# Nanobody substitutions against a bacterial sensory rhodopsin transducer

Target, sensory rhodopsin transducer: MTKHGAKIWYFVDGYLPEKIGSGPMEAHEALMILNPNAAAATVLLDFYFENKDPVKGIEVIVGAERVRALRLDHPGDIGDLKIPSLTQYSLRLRSDVDVVAQFGRLDTTQVNMAYYSCAGFCTSSENNEANK

Starting nanobody, numbered sequentially, and the first reference: QVQLVESGGSLVQPGGSLRLSCAASGRTNLLLMMGWFRQAPGKEREFVAAIELDTGRTNYADSAKGRFTLSRDNTKNTVYLQMNSLKPDDTAVYYCAASHNSLFSPKMEQAKYWGQGTQVTVSS

This is the structural model for those sequences.
Amino acid sequence: MTKHGAKIWYFVDGYLPEKIGSGPMEAHEALMILNPNAAAATVLLDFYFENKDPVKGIEVIVGAERVRALRLDHPGDIGDLKIPSLTQYSLRLRSDVDVVAQFGRLDTTQVNMAYYSCAGFCTSSENNEANK
Amino acid sequence: QVQLVESGGSLVQPGGSLRLSCAASGRTNLLLMMGWFRQAPGKEREFVAAIELDTGRTNYADSAKGRFTLSRDNTKNTVYLQMNSLKPDDTAVYYCAASHNSLFSPKMEQAKYWGQGTQVTVSS
Repeated sequence: MTKHGAKIWYFVDGYLPEKIGSGPMEAHEALMILNPNAAAATVLLDFYFENKDPVKGIEVIVGAERVRALRLDHPGDIGDLKIPSLTQYSLRLRSDVDVVAQFGRLDTTQVNMAYYSCAGFCTSSENNEANK
Repeated sequence: QVQLVESGGSLVQPGGSLRLSCAASGRTNLLLMMGWFRQAPGKEREFVAAIELDTGRTNYADSAKGRFTLSRDNTKNTVYLQMNSLKPDDTAVYYCAASHNSLFSPKMEQAKYWGQGTQVTVSS
């Protein structure tokens, strides 16, 4: 069976921009998760911060052959965790099946705006934290 | 689905030592925390100790601190509770628990998986 993605992903540069302006584009960060498998993916998100303990184990389900887009500026998408603007955080994704993930930021604080997209870092399925 | 199997419970004299084991099997790759709770007859179940599997960070209830040591072997998906200087008040059924979430607090509702329990009796 061909592997599609990985079970563990890291996105180390989360930094929510301030929401500025009244235009149609809103500043935000998003985590996109693709599950190309025939079974649903149970995904756990672990958030790490500079000055407080991590918040680990936020559950997200991605249906078989589906995508989920999660707004990191919307607490309802991430288990009611509220991440303040201008706060450095990192994100670890753990999944029971192989998934593909990507992270992005739209910063609207300048007129020309800035978009940042990151494929992240992933590890092989053999690197189990809980093992077996 | 994760299965937890405890072992090592027995009768010991006060001042004695005992080592409990809990082995996890099944879909263990998402487990974050494993730990121990206990329930004495006529009392509510209470937290004893927990370990975060990816860091080795441990938490102990005040009643266990200094006497009990929780450790892990990730290659066997097993945690161990070494209990020293046992007292009659330690008599209880000891339950292994595990979760995908942190067991940072003594709250039972965060554990998703439970073992069947193993009896520890401290009596002369």

All structures and changes in binding here are predictions, not measurements.

1. N29Y with L53F is predicted to leave binding about the same. In CDR1, Asn29 only grazes target Lys7, Ser95 and Asp96, whereas Tyr29 packs against them and hydrogen-bonds to target Asn128 and the Ser95 backbone. Binder position 53 stays off the target. The added contacts bring no evident gain, and the reference stands.

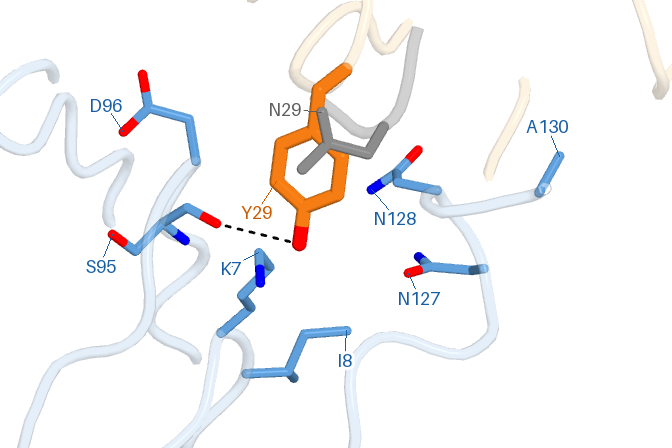
N29Y near target Lys7, Ser95 and Asp96, with the old side chain gray, the new one orange and target residues blue. Only one of the repeated predictions is pictured each time, with dashes for its possible hydrogen bonds; some don't hold up in repeat predictions, and the text doesn't count them.

2. Together, G26E, L32E and E52S are predicted to weaken binding. The variant has no reliable docked structure. In the reference, binder Gly26 makes no steady contact, but Leu32 packs against target Lys56 and binder Glu52 pairs with its charge. Disturbing both partners of this lysine is a plausible cause.

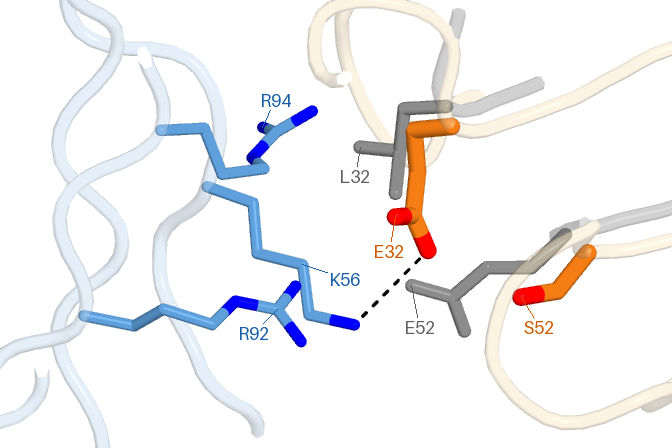
L32E and E52S near target Lys56, Arg92 and Arg94.

3. L31V with M33E is predicted to strengthen binding and becomes the reference. Neither original CDR1 residue steadily touches the target. Val31 now brushes target Arg94, Glu33 makes no lasting contact, and binder Leu30 stops packing on Arg94. These contacts do not explain the gain.

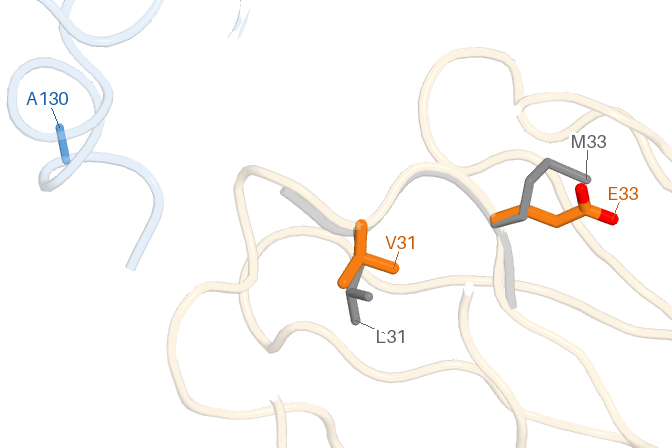
L31V and M33E, shown with target Ala130.

4. The pair N29I and F104L is predicted to strengthen binding and is carried forward. Binder Asn29 hydrogen-bonds to the target Ser95 backbone; Ile29 instead packs against target Lys7 and Ile8 and forms a backbone hydrogen bond to Arg94. Binder Leu30 loses its own bond to Arg94 and its packing on Ser95. Position 104 in CDR3 stays clear of the target, so nonpolar packing by Ile29 is the likelier contributor.

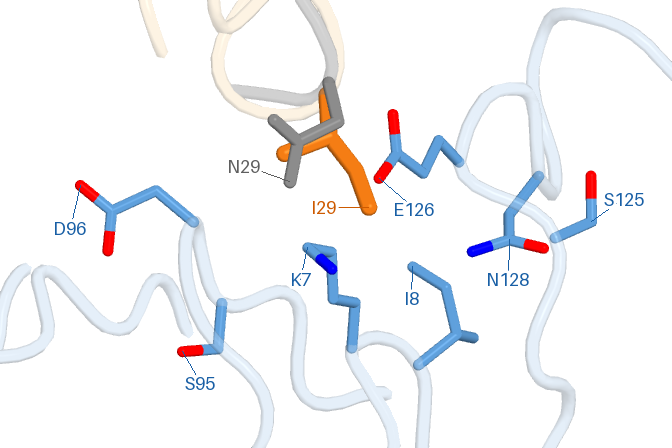
N29I near target Lys7, Ile8, Ser95 and Asp96.

5. Weaker binding is predicted for T28V with L32A. Binder position 28 makes no steady contact either way, while Ala32 gives up leucine's packing on target Lys56 and only skims Arg94. Binder Arg57 gains a salt bridge to target Asp53, and binder Asn101 settles against Gly57, apparently without compensating. Alanine is probably too short to cover the lysine's hydrocarbon stem.

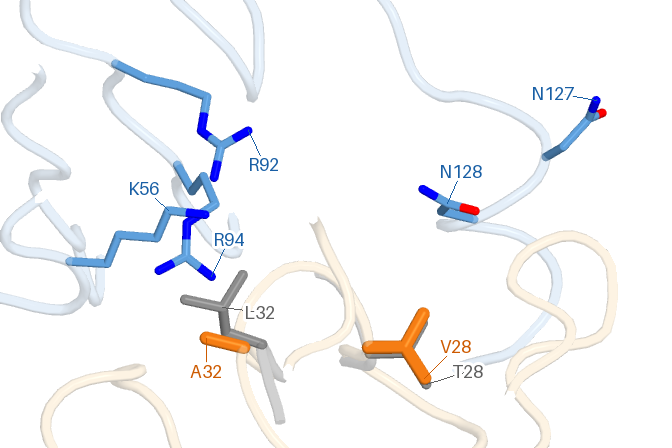
L32A and T28V, with target Lys56, Arg92 and Arg94.

6. L30I, L32Q and N101K are predicted to weaken binding sharply, and no dependable pose emerges. In the reference, binder Leu30 rests on target Thr42, Leu44 and Asp96, Leu32 rests on Lys56, and Asn101 lies lightly against Lys56 and Gly57. Altered branching, added polarity or a positive charge near Lys56 could each be responsible.

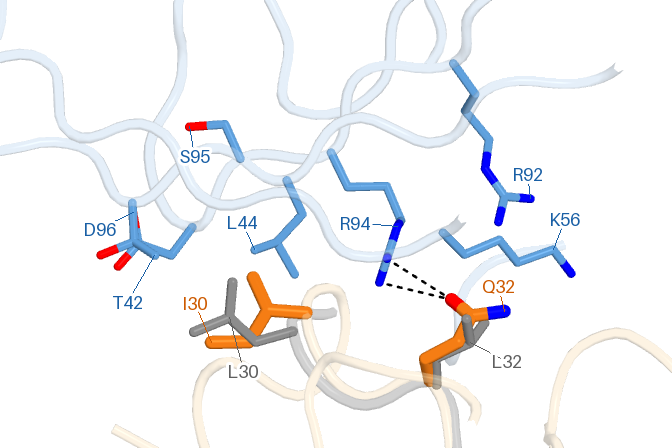
L30I and L32Q near target Thr42, Leu44, Lys56 and Arg94.

7. Combining L32I and E52F is predicted to weaken binding greatly. The complex cannot be modelled with confidence. Both binder positions normally contact target Lys56: phenylalanine cannot replace the Glu52 salt bridge, and isoleucine, branched near the backbone, may fit less well than Leu32.

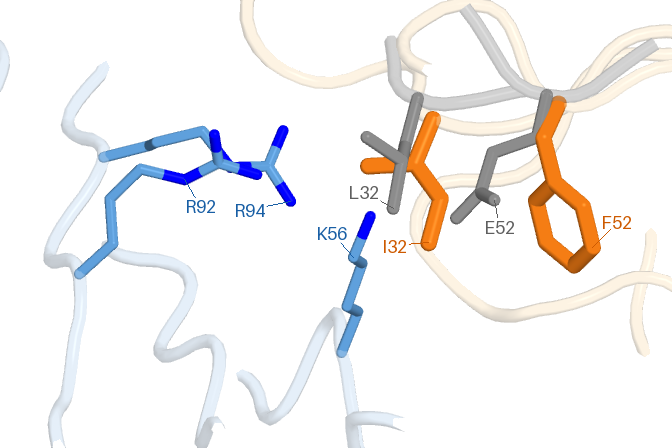
L32I and E52F near target Lys56, Arg92 and Arg94.

8. A large loss of binding is predicted for I29N, H100T and P106G. Binder Asn29 keeps the backbone bond to target Arg94, and Leu30 regains one, but the packing on Lys7 and Ile8 disappears. In CDR3, Thr100 contacts target Leu44 as histidine does, and position 106 remains out of contact. The lost packing may matter, as may the flexibility glycine brings.

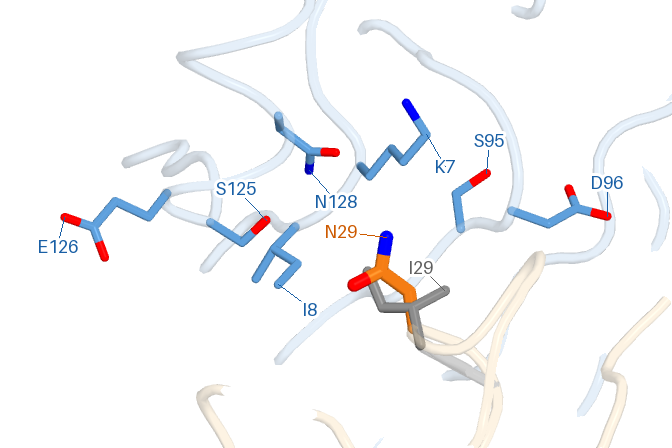
I29N near target Lys7, Ile8, Ser95 and Asp96.

9. I29Y with E52D is predicted to weaken binding severely, leaving the pose uncertain. Tyrosine replaces the binder's isoleucine against target Lys7 and Ile8, while aspartate shortens the acid that reaches Lys56. Tyr29 is tolerated in variant 1, but there it replaces asparagine, so either substitution could be costly here.

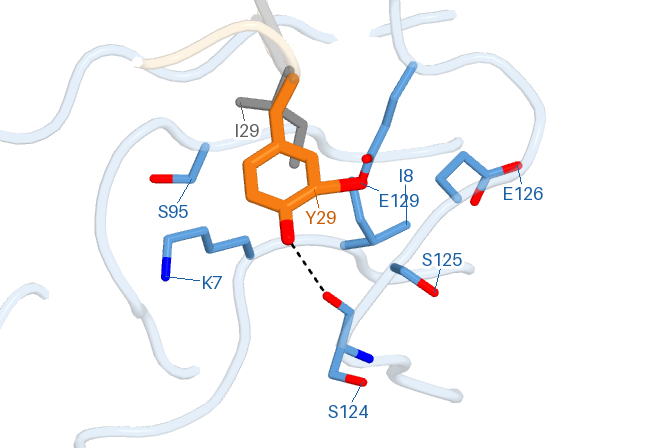
I29Y near target Lys7, Ile8 and Ser95.

10. With D54S and N101D, binding is predicted to weaken greatly. No trustworthy pose is found. Asp54 in CDR2 forms salt bridges with target Lys56 and Arg92, which serine cannot do. An acid at binder position 101, where asparagine only brushes Lys56 and Gly57, appears to be no substitute.

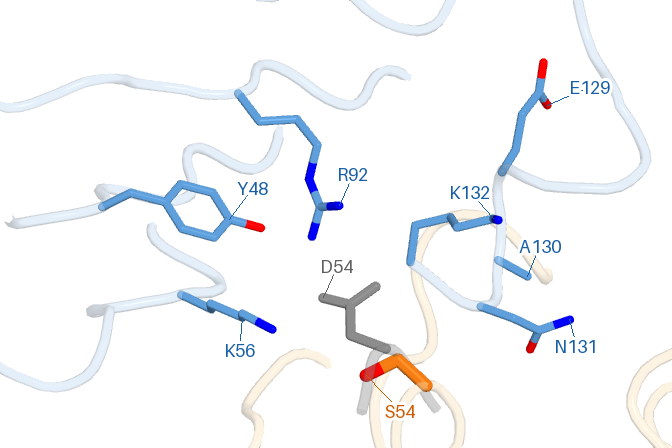
D54S near target Tyr48, Lys56 and Arg92.

11. R27D, L32M and N101S are predicted to strengthen binding, and this variant becomes the reference. Binder Met32 keeps leucine's contact with target Lys56 and also packs on Arg94, while binder Leu30 recovers its backbone bond to Arg94. Ser101, like asparagine, sits lightly by target Lys56 and Gly57. Binder Asp27 lies against target Asp96 as arginine does, now with like charges close together. Methionine's flexible reach may explain the gain, although no variant isolates it.

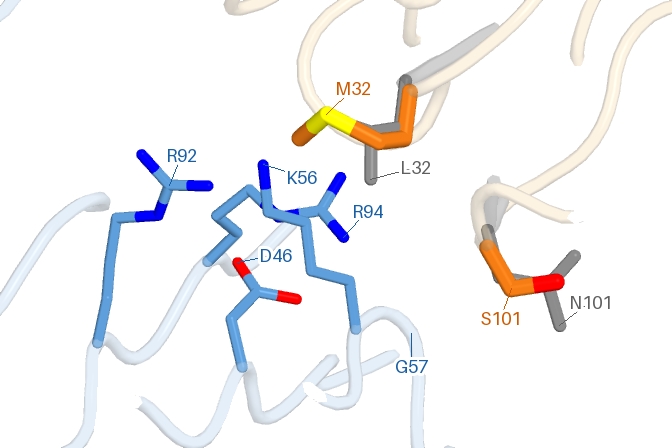
L32M and N101S near target Lys56, Gly57 and Arg94.

12. The set D27R, H100P and S105R is predicted to weaken binding. Binder Arg27 replaces the like-charge pairing with a salt bridge to target Asp96. Pro100 retains histidine's packing on target Leu44 and backbone bond to Arg94, and position 105 stays off the target. Binder Leu30 loses its bond to Arg94, but the contacts offer no clear explanation.

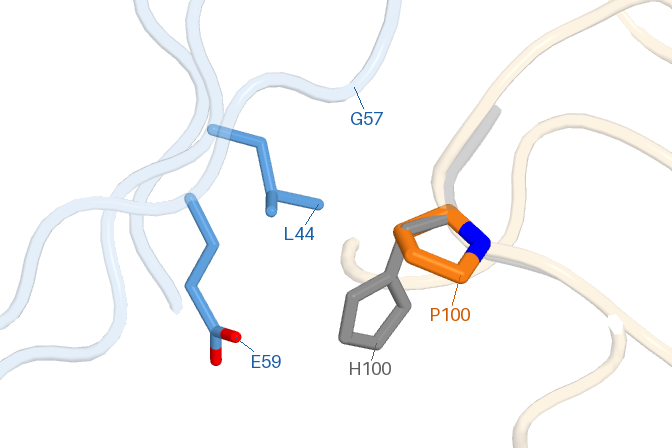
H100P near target Leu44, Gly57 and Glu59.

13. M32V with Q110Y is predicted to weaken binding markedly. Binder Val32 still touches target Lys56 but no longer reaches Arg94, and both Leu30 and His100 of the binder lose their backbone bonds to that arginine. Position 110 in CDR3 makes no steady contact, suggesting that a long side chain at 32 helps hold Arg94 in place.

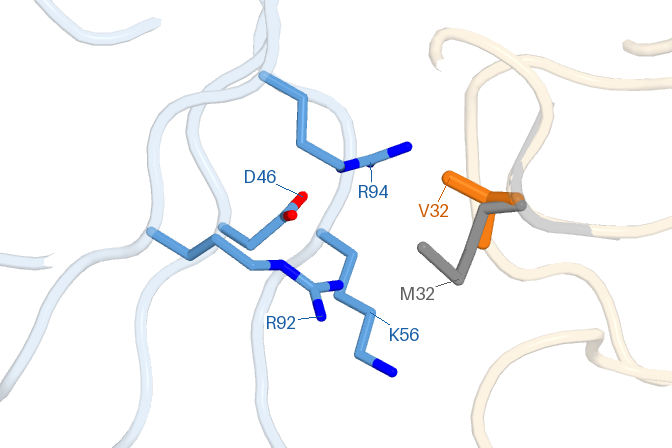
M32V near target Asp46, Lys56, Arg92 and Arg94.

14. Much weaker binding is predicted for I29V with L30F. Binder Val29 keeps target Ile8 but trades Lys7 for packing on Arg94. Phe30 retains leucine's contacts with target Thr42, Leu44 and Asp96 and adds Ser95. Both backbone bonds to Arg94 survive. Such similar contacts leave the loss unexplained, though side-chain fit may be tight here.

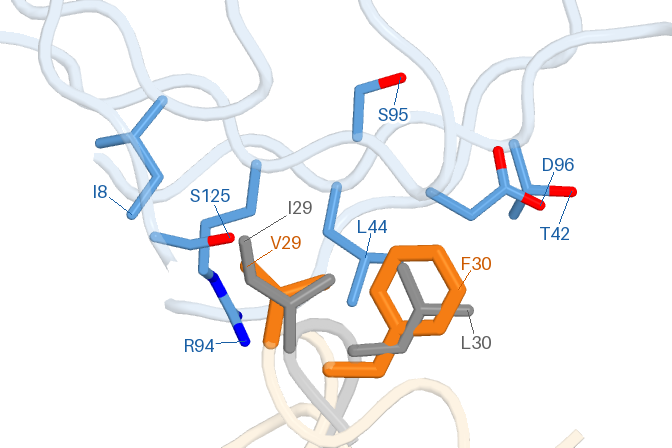
L30F and I29V near target Ile8, Thr42, Leu44 and Arg94.

15. H100P with Q110Y leaves predicted binding essentially unchanged, and the reference stays. Binder Pro100 preserves the packing on target Leu44 and the backbone bond to Arg94, position 110 remains out of contact, and Leu30 loses its Arg94 bond. Tolerance of this pair points toward M32V as the liability in variant 13, and D27R or S105R in variant 12.

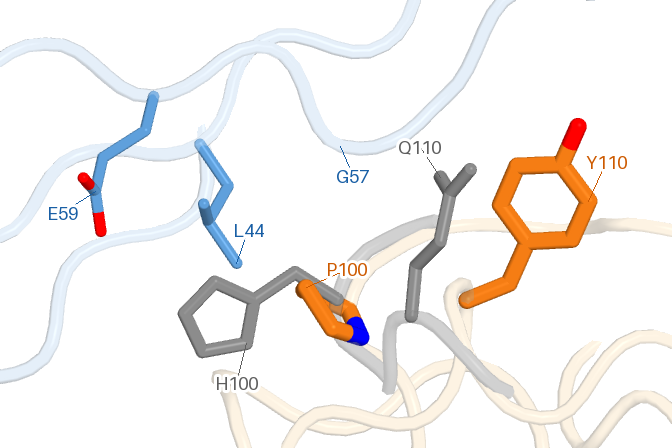
H100P and Q110Y, with target Leu44, Gly57 and Glu59.

16. D54N and S101T are predicted to weaken binding substantially, with no convincing pose. Asparagine has roughly the shape of binder Asp54 but lacks the charge that pairs with target Lys56 and Arg92. Binder Ser101 has only glancing contact with Lys56 and Gly57, so, as in variant 10, the missing charge is the likelier cause.

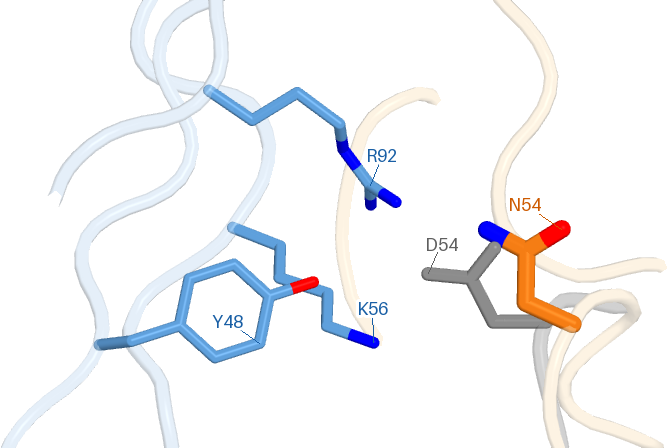
D54N laid onto the reference pose, near target Tyr48, Lys56 and Arg92.

17. Pairing E52D with H100T is predicted to weaken binding steeply. Binder Asp52 loses glutamate's salt bridge to target Lys56 and makes no steady contact, whereas Thr100 keeps the Leu44 packing and the backbone bond to Arg94. Aspartate seems too short, though threonine may also contribute.

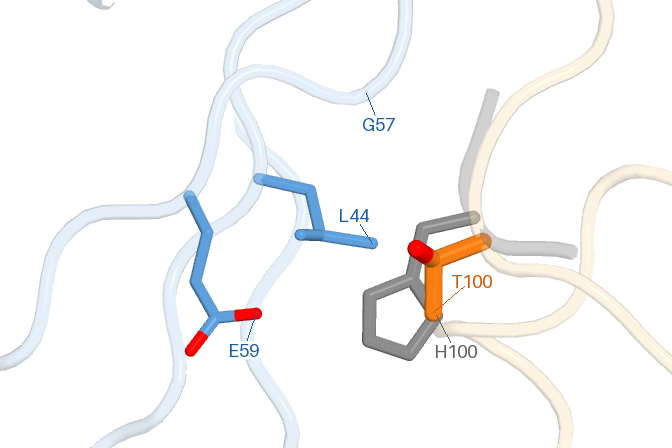
H100T near target Leu44, Gly57 and Glu59.

The best design is variant 11, carrying R27D, N29I, L31V, L32M, M33E, N101S and F104L. It is predicted to bind far more strongly than the start, with moderate confidence in the modelled interface.

Its sequence: QVQLVESGGSLVQPGGSLRLSCAASGDTILVMEMGWFRQAPGKEREFVAAIELDTGRTNYADSAKGRFTLSRDNTKNTVYLQMNSLKPDDTAVYYCAASHSSLLSPKMEQAKYWGQGTQVTVSS

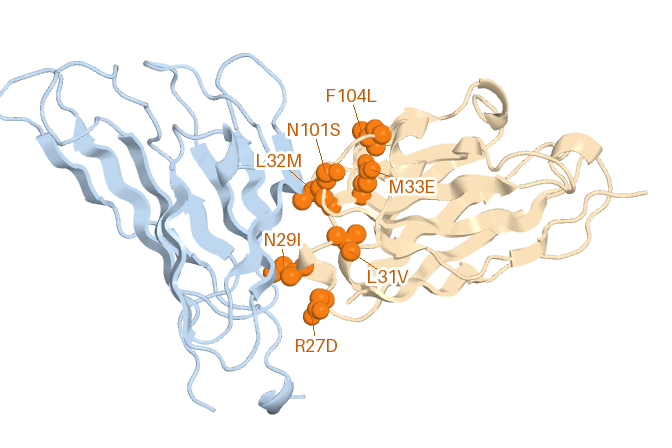
The whole final complex, with the target pale blue, the binder pale orange and side chains that differ from the start as orange spheres.

The predictions favor acidic CDR2 residues facing the target's basic strand surface: Glu52 for target Lys56, and Asp54 for Lys56 and Arg92. In CDR1 they favor nonpolar side chains of particular shapes: Ile29 against target Lys7 and Ile8, Leu30 against Thr42, Leu44 and Asp96, and a long, flexible Met32 across Lys56 and Arg94. The backbones of binder residues 29, 30 and 100 hydrogen-bond to target Arg94. In CDR3, histidine or proline at 100 covers target Leu44, and Lys112 forms a salt bridge with target Glu59, though that position is untested.

The predictions disfavor shortening or neutralizing Glu52, removing the charge of Asp54, placing small, polar or beta-branched residues at 32, and replacing Ile29 or Leu30. A salt bridge from binder position 27 to target Asp96 appears unnecessary. Because every variant combines substitutions, these preferences for individual positions remain inferences.